Target, a DUF3489 domain-containing protein: MPDDKIEIENVNKPGRSERVDRAKYQAMRKALLATLPDEAPGLTVPDAKEALLPLLSDELFPQGATAGWWLKAVQLDLEAKGVIKRAPRKPVHLYRLAAS

Starting nanobody, numbered sequentially along its chain: QVQLQESGGGLVQAGGSLRLSCTTSGFSLSSYTFSWFRQAPGEEREFVGAISGRGGSTDYADSVKGRFTISRDNAKNTFYLQMNSLKTEDTAVYYCAAGDNSDGMSDFDDFYEYWGQGTQVTVSS

Predicted starting complex, target first:
């Protein structure tokens, strides 16, 4: 059986990781990447959350419960891995980086 | 509008005890994970412990295990940090925080969206 957990990094905590639920992480990852533009400046975190909520499984995120936590978890992991980036502005905006 | 407010900080001798309170408003206690963090001057914010909203499970940093206990009183919408056997190294501003994940706990402060203003704890030798 595959491990129920996946290790995630945090761009703000280099060298540290945390184990989280694989199914919820992967569902949020898919939703966030489908939502973010592929060029700067992208979307604010609140705007991205609002736009991705309809993409989330109600089974995994009943009525959007816990979506904020999982968005943050996926954001910090994908930033650490260079998949998404923050634009240099306030409030923070996020966008996808092109694969190299 | 959700709010968190810490209270109960103060000056205490090493080896002593102190109880901090975190009063919440605008939260369903079972829907959130609540945590305590602390920060000494010049240091990064450090996880102290958390209590899950759904099951009431707790987790603690290794540095405080066996000395600190988190509990809750649902009737008062309040979480507590009971600190025993205090050391000078426990001197810090203590913050309570809340995250929108009733079944998950994390020692990364990034996962907590709502924060109190902090209460100072000073442990003298």
């Amino acid at each position: 059986m595959p491990d129920d957990k996946i290790e995630i990094e945090n761009v703000n905590k280099p060298g540290r990781s945390e184990r989280v639920d694989r199914a919820k992480y992967q569902a949020m990852r898919k939703a966030l990447l489908a939502t973010l533009p592929d060029e700067a400046p992208g979307l604010t975190v609140p705007d991205a959350k609002e736009a991705l909520l309809p993409l989330l499984s109600d089974e995994l995120f009943p009525q959007g419960a816990t979506a904020g936590w999982w968005l943050k978890a996926v954001q910090l992991d994908l930033e650490a891995k260079g998949v998404i980036k923050r634009a240099p502005r306030k409030p923070v905006h996020l966008y996808r980086l092109a694969a190299s | 509008q959700v709010q968190l407010q810490e209270s109960g900080g103060g000056l205490v001798q090493a080896g002593g005890s102190l109880r901090l309170s975190c009063t919440t408003s605008g939260f369903s206690l079972s829907s959130y994970t609540f945590s305590w963090f602390r920060q000494a001057p010049g240091e990064e914010r450090e996880f102290v412990g958390a209590i899950s909203g759904r099951g009431g499970s707790t987790d603690y940093a290794d540095s405080v295990k066996g000395r600190f206990t988190i509990s809750r009183d649902n009737a008062k919408n309040t979480f507590y940090l009971q600190m025993n056997s205090l050391k000078t190294e426990d001197t810090a501003v203590y913050y309570c925080a809340a995250g929108d994940n009733s079944d998950g706990m994390s020692d990364f402060d990034d996962f907590y969206e709502y924060w109190g203003q902090g209460t100072q704890v000073t442990v003298s030798s």

All structures here, and all verdicts on whether a change helps or harms binding, are computed rather than measured.

## Design 1

Q: What does Tyr112Arg, in the binder's CDR3 loop, do to the interaction with the target?

A: It is predicted to loosen it greatly. Tyr112 has no stable contact with the target, yet the arginine variant cannot be placed reliably. Contacts do not explain this, though the tyrosine may support the loop's shape. The starting nanobody remains the working design.

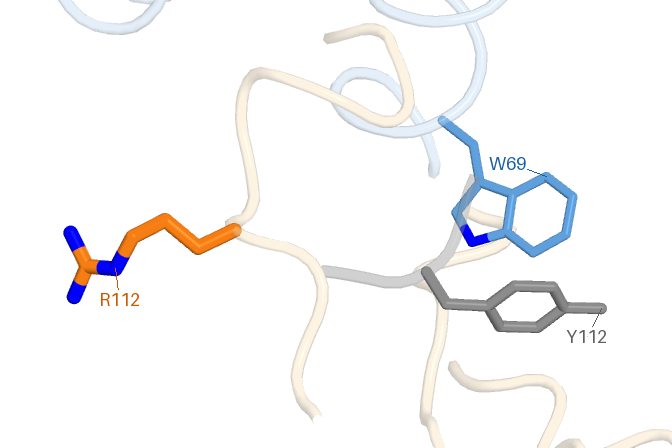
Tyr112Arg overlaid on the earlier pose near target Trp69, with the old side chain gray, the new one orange and target residues blue. Each close-up shows one of several predicted models, with close polar atoms joined by dashes; the text follows the consensus of the predictions, so the two can differ.

## Design 2

Q: How does Asp100Thr compare with the working design?

A: It is expected to fall far short. Asp100, also in CDR3, only grazes target Thr66 and Trp69, but with threonine no convincing complex emerges. The aspartate may matter more to the loop's conformation than to direct contact.

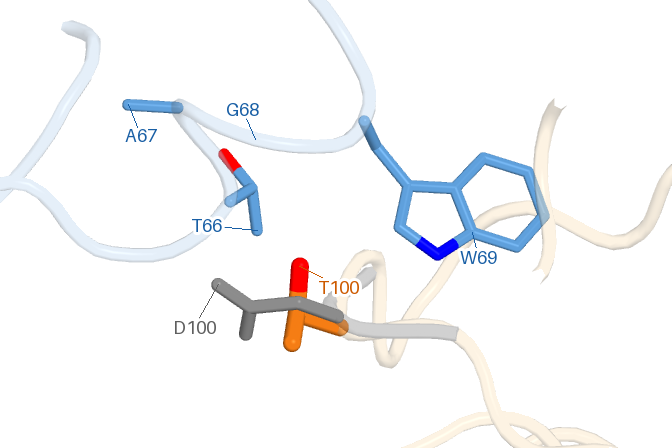
Asp100Thr overlaid on the earlier pose, with target Thr66, Ala67, Gly68 and Trp69.

## Design 3

Q: Is Phe108Thr an improvement on the working design?

A: No, it is a large predicted step backward. This CDR3 phenylalanine lies against target Asn10, Lys13, Arg16, Ser17 and Glu18, and without it the binding position becomes uncertain. Even polar residues offer carbon surfaces to a ring, and threonine is probably too small to cover them.

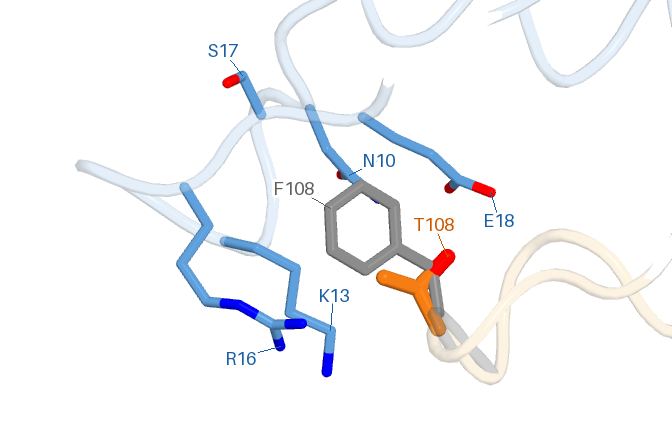
Phe108Thr overlaid on the earlier pose, with target Asn10, Lys13, Arg16, Ser17 and Glu18.

## Design 4

Q: What effect does Gly99Tyr have on the interaction?

A: The modelled interaction loosens. Gly99, early in CDR3, makes no lasting target contact, and the tyrosine variant has no dependable placement. A bulky ring may crowd the loop, but the contacts cannot settle the cause.

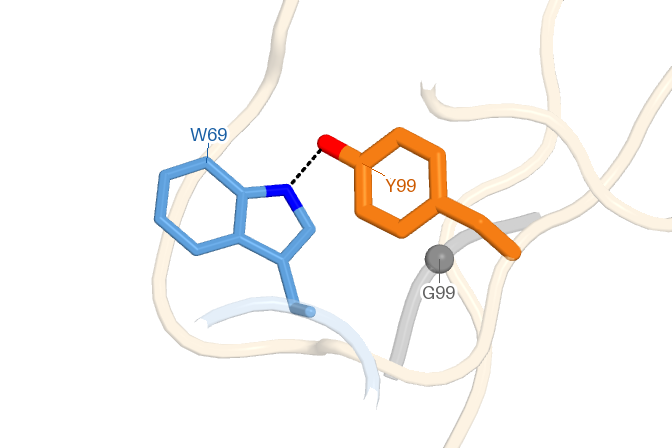
Gly99Tyr, shown with target Trp69.

## Design 5

Q: How does Asp100Val measure up against the working design?

A: It is predicted to do much worse. The light touch on target Thr66 and Trp69 again gives way to an uncertain complex. Valine and threonine are both uncharged and branched next to the backbone, so either the lost charge or the new shape could be responsible.

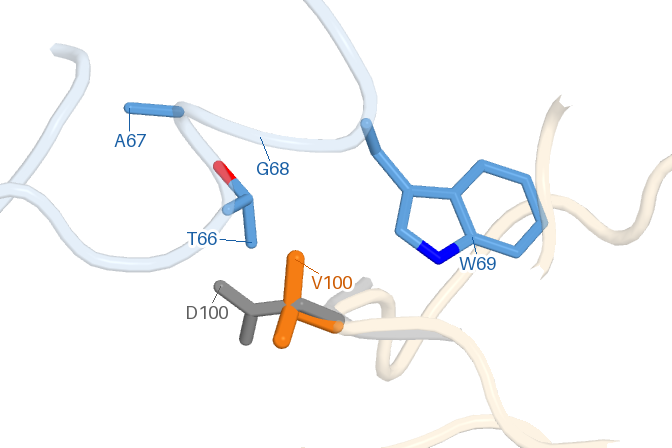
Asp100Val overlaid on the earlier pose, with target Thr66, Ala67, Gly68 and Trp69.

## Design 6

Q: Does Asp110Val improve on the working design?

A: No, the computed result is a major setback. Asp110 in CDR3 hydrogen-bonds to target Asn10 and Asn12 and rests against target Lys72 and Leu76. Valine's side chain cannot form such bonds, which may be why no trustworthy binding mode appears.

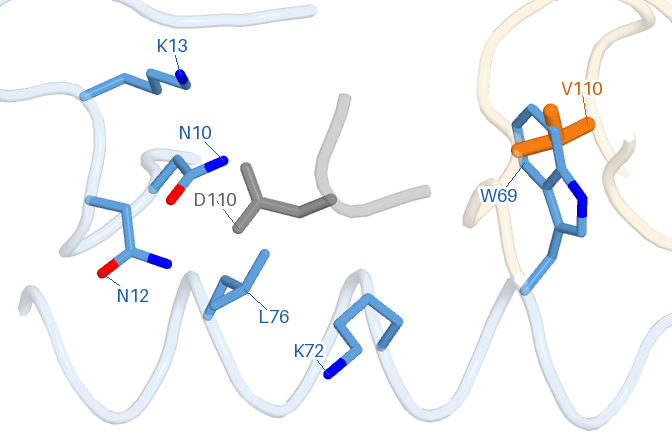
Asp110Val overlaid on the earlier pose, with target residues including Asn10, Asn12, Lys72 and Leu76.

## Design 7

Q: What does Phe111His do to the interaction?

A: It is predicted to tighten it greatly. Phe111 in CDR3 leans on the target's helical residues Trp69, Lys72 and Ala73. Histidine retains the Trp69 and Ala73 contacts and adds a hydrogen bond to target Glu18, while binder Asp110 gains a salt bridge to target Lys13. A ring that can both pack and hydrogen-bond seems to suit this partly polar spot. Phe111His joins the working design.

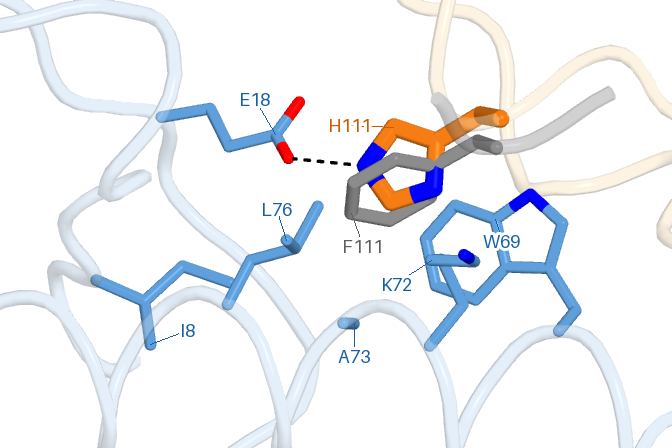
Phe111His, with target residues including Glu18, Trp69, Lys72 and Ala73.

## Design 8

Q: How does Asn101Val fare against the working design?

A: It is expected to underperform badly. Asn101 in CDR3 sits against target Thr66 and Trp69, whereas valine keeps only Trp69. Binder Ser106 loses its hydrogen bond to target Glu18, and binder Asp110 parts from target Lys13 and Leu76.

Binder Asp103 does gain a salt bridge to target Lys24. Binder Asp107 gains a backbone hydrogen bond to target Arg16, but also approaches the like-charged target Glu18. The loop appears to shift into a poorer fit overall.

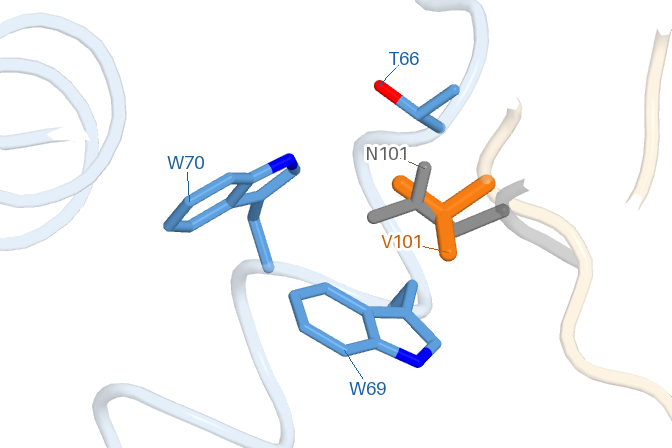
Asn101Val, with target Thr66, Trp69 and Trp70.

## Design 9

Q: Is Ser102Pro an advance on the working design?

A: Yes, a predicted improvement. Ser102 in CDR3 has no consistent target contact, and proline merely brushes target Thr66, so contacts explain little. Proline restricts the backbone and may hold the loop nearer its bound shape. Ser102Pro is carried forward with Phe111His.

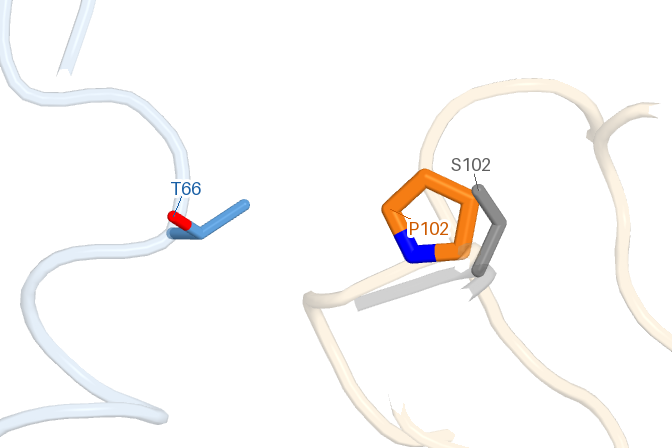
Ser102Pro, shown with target Thr66.

## Design 10

Q: What happens to the interaction with Asp110Gln?

A: It loosens sharply in the prediction. Glutamine still meets target Leu76, but loses the hydrogen bonds to target Asn10 and Asn12 and the salt bridge to target Lys13. Together with the valine result, this suggests the site needs aspartate's short reach, its charge, or both.

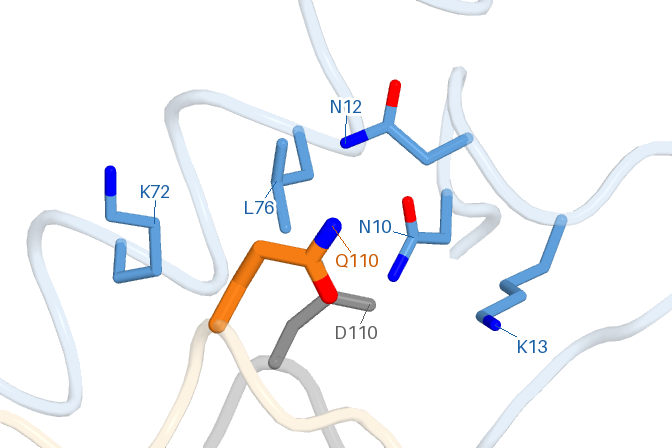
Asp110Gln, with target Asn10, Asn12, Lys13, Lys72 and Leu76.

## Design 11

Q: How does Ser106Gly compare with the working design?

A: Its computed binding is far weaker. Ser106 in CDR3 hydrogen-bonds to Glu18 on a target strand, while glycine makes no sustained contact. Losing the hydroxyl and making the backbone more flexible could both contribute.

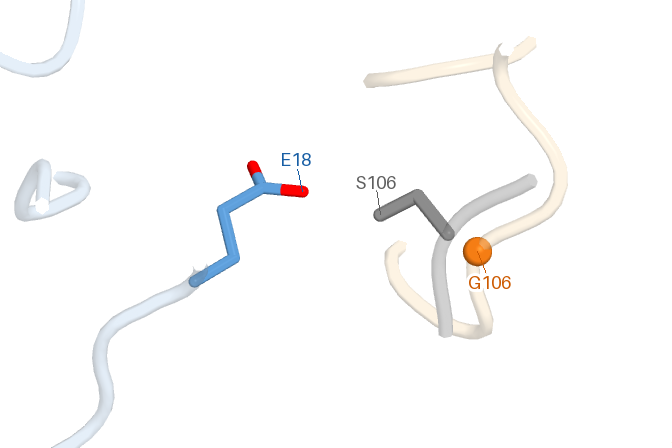
Ser106Gly, shown with target Glu18.

## Design 12

Q: With Pro102 and His111 now in the binder, is Phe108Thr an improvement?

A: No, it is again a large predicted step backward. Of the ring's target partners, threonine retains only Lys13. Binder Asp109 and Asp110 lose their salt bridges to that lysine, and binder Ser106 loses its bond to target Glu18. The ring probably helps position its neighbours as well as covering surface.

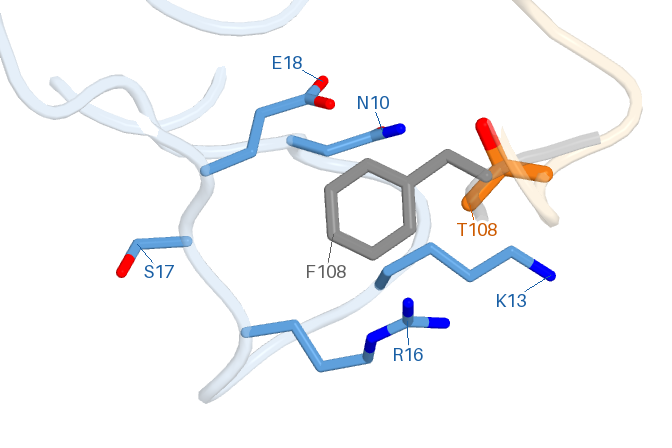
Phe108Thr, with target Asn10, Lys13, Arg16, Ser17 and Glu18.

## Design 13

Q: What does Asp109Glu do to the interaction?

A: It is expected to loosen it. Asp109 in CDR3 forms a salt bridge with target Lys13. Glutamate finds no regular partner, and binder Asp110 also loses its bridge to Lys13. Since the charge is unchanged, the extra length likely misplaces the carboxylate.

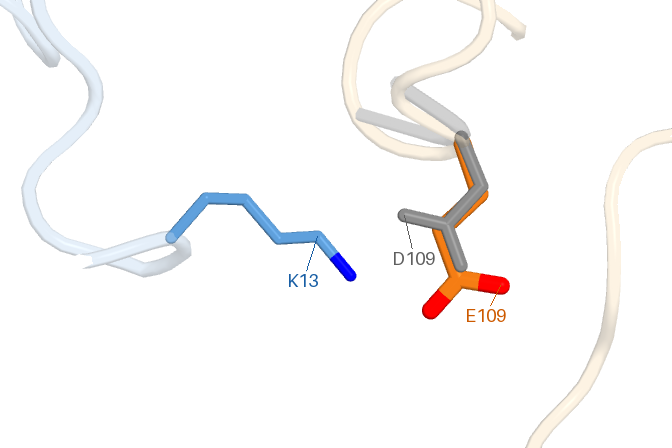
Asp109Glu, shown with target Lys13.

## Design 14

Q: How does Ser106Thr perform relative to the working design?

A: It is predicted to underperform. Threonine keeps a hydroxyl, yet only skims target Glu18, to which serine hydrogen-bonds. The added methyl group may turn that hydroxyl away from a good bonding angle.

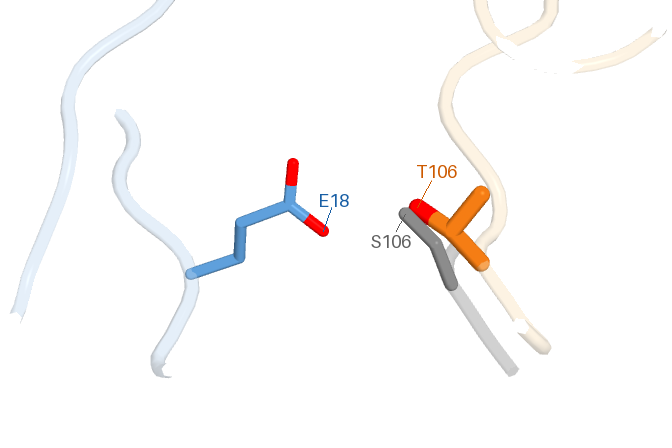
Ser106Thr, shown with target Glu18.

## Design 15

Q: Does Phe108Tyr improve on the working design?

A: No, modelled binding drops steeply. Tyrosine still lies against target Asn10, Lys13, Arg16 and Glu18 but no longer Ser17, and binder Asp110 loses its salt bridge to target Lys13. The site may have little room for the extra hydroxyl.

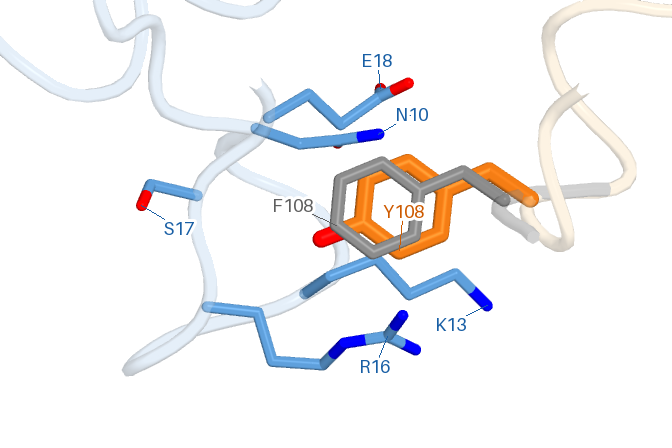
Phe108Tyr, with target Asn10, Lys13, Arg16, Ser17 and Glu18.

## Design 16

Q: What effect does Asp107Thr have on the interaction?

A: It is predicted to tighten it. Asp107 in CDR3 forms a salt bridge with target Arg16. Threonine trades this for backbone and side-chain hydrogen bonds to both Arg16 and Glu18 of the target, and also nestles against Glu18. Binder Ser106 and His111 give up their bonds to that glutamate, while His111 gains a backbone hydrogen bond to target Trp69.

A neutral hydroxyl can partner both an arginine and a glutamate, whereas aspartate attracts one and repels the other, which may explain the gain. Asp107Thr joins Ser102Pro + Phe111His in the working design.

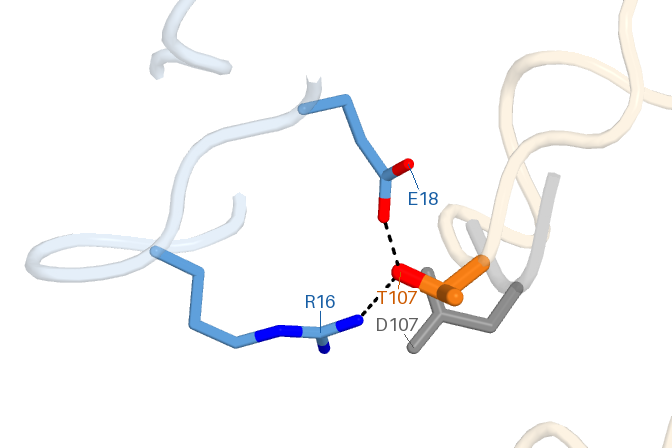
Asp107Thr, with target Arg16 and Glu18.

## Design 17

Q: With Thr107 now in the binder, how does Phe108Tyr compare with the working design?

A: It is again expected to do far worse. The ring loses target Ser17, and binder Thr107 stops packing against target Glu18. Binder Ser106 regains its bond to Glu18, while binder His111 meets target Lys72 and swaps its backbone bond to target Trp69 for a side-chain one. These gains apparently cannot offset a poorer fit around the ring.

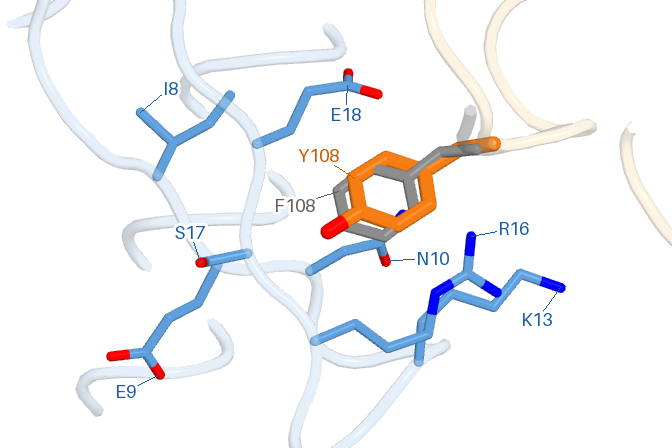
Phe108Tyr, with target residues including Asn10, Lys13, Arg16, Ser17 and Glu18.

## Design 18

Q: Is Phe108Val an improvement on the working design?

A: No, it is a large computed step backward. Valine reaches target Lys13 and Glu18 but not Asn10, Arg16 or Ser17. Binder Ser106 recovers its bond to target Glu18, while binder Thr107 loses its packing there. Being nonpolar seems insufficient without the breadth of a ring.

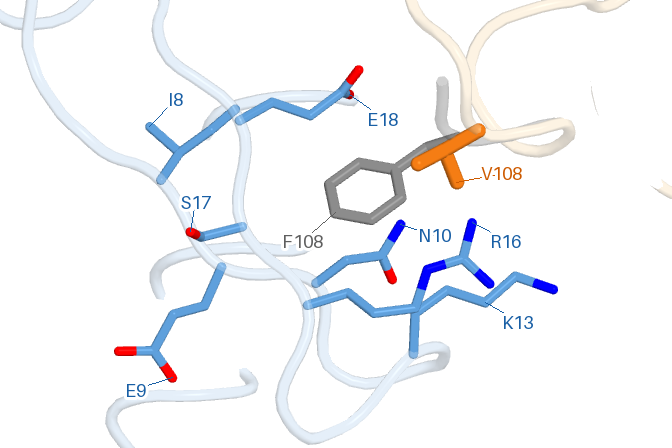
Phe108Val, with target residues including Asn10, Lys13, Arg16, Ser17 and Glu18.

## Design 19

Q: What does Gly104Trp do to the interaction?

A: It is predicted to loosen it. Gly104 in CDR3 makes only glancing contact with target Trp69. Tryptophan spreads over target Arg19, Val20 and Trp69 and hydrogen-bonds to target Glu18, as binder Ser106 now does again. These added contacts do not explain the decline; perhaps the loop needs a backbone turn that glycine adopts more easily. The working design is unchanged.

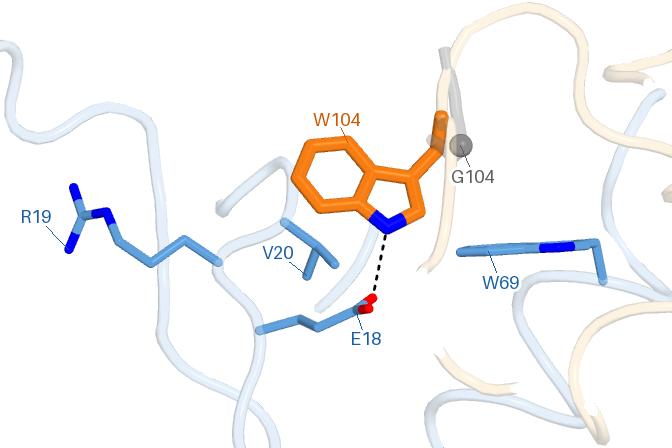
Gly104Trp, with target Glu18, Arg19, Val20 and Trp69.

## The resulting binder

The best design overall carries Ser102Pro + Asp107Thr + Phe111His. It is predicted to bind far better than the starting nanobody, and its interface is modelled with confidence.

Its sequence: QVQLQESGGGLVQAGGSLRLSCTTSGFSLSSYTFSWFRQAPGEEREFVGAISGRGGSTDYADSVKGRFTISRDNAKNTFYLQMNSLKTEDTAVYYCAAGDNPDGMSTFDDHYEYWGQGTQVTVSS

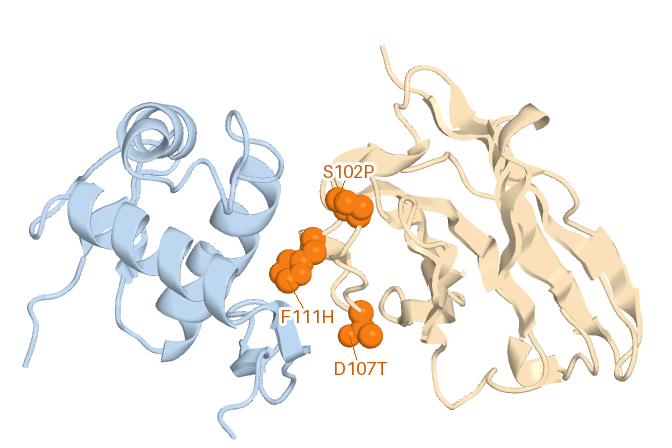
The whole complex, with the target pale blue, the binder pale orange and the side chains of Ser102Pro + Asp107Thr + Phe111His as orange spheres.

## What this target wants

The predictions favor an interface carried by CDR3, chiefly binder positions 107 to 111. At 108 they favor phenylalanine, lying across target Asn10, Lys13, Arg16, Ser17 and Glu18. Around it they favor compact polar side chains: a neutral threonine at 107 for target Arg16 and Glu18, aspartate at 109 for target Lys13, and aspartate at 110 for target Asn10, Asn12 and Leu76. Histidine is preferred to phenylalanine at 111, against target Trp69 and Ala73.

Earlier in the binder's loop, the predictions favor Asn101 against target Thr66 and Trp69, proline at 102, and serine at 106, although that serine was varied only while it still bonded to target Glu18.

They argue against shrinking binder Phe108 or adding a hydroxyl to it, lengthening Asp109, neutralizing Asp110, and putting bulky rings in place of Gly99 or Gly104. They also favor keeping binder Asp100 and Tyr112, which tolerate the tested changes poorly despite having little or no contact with the target.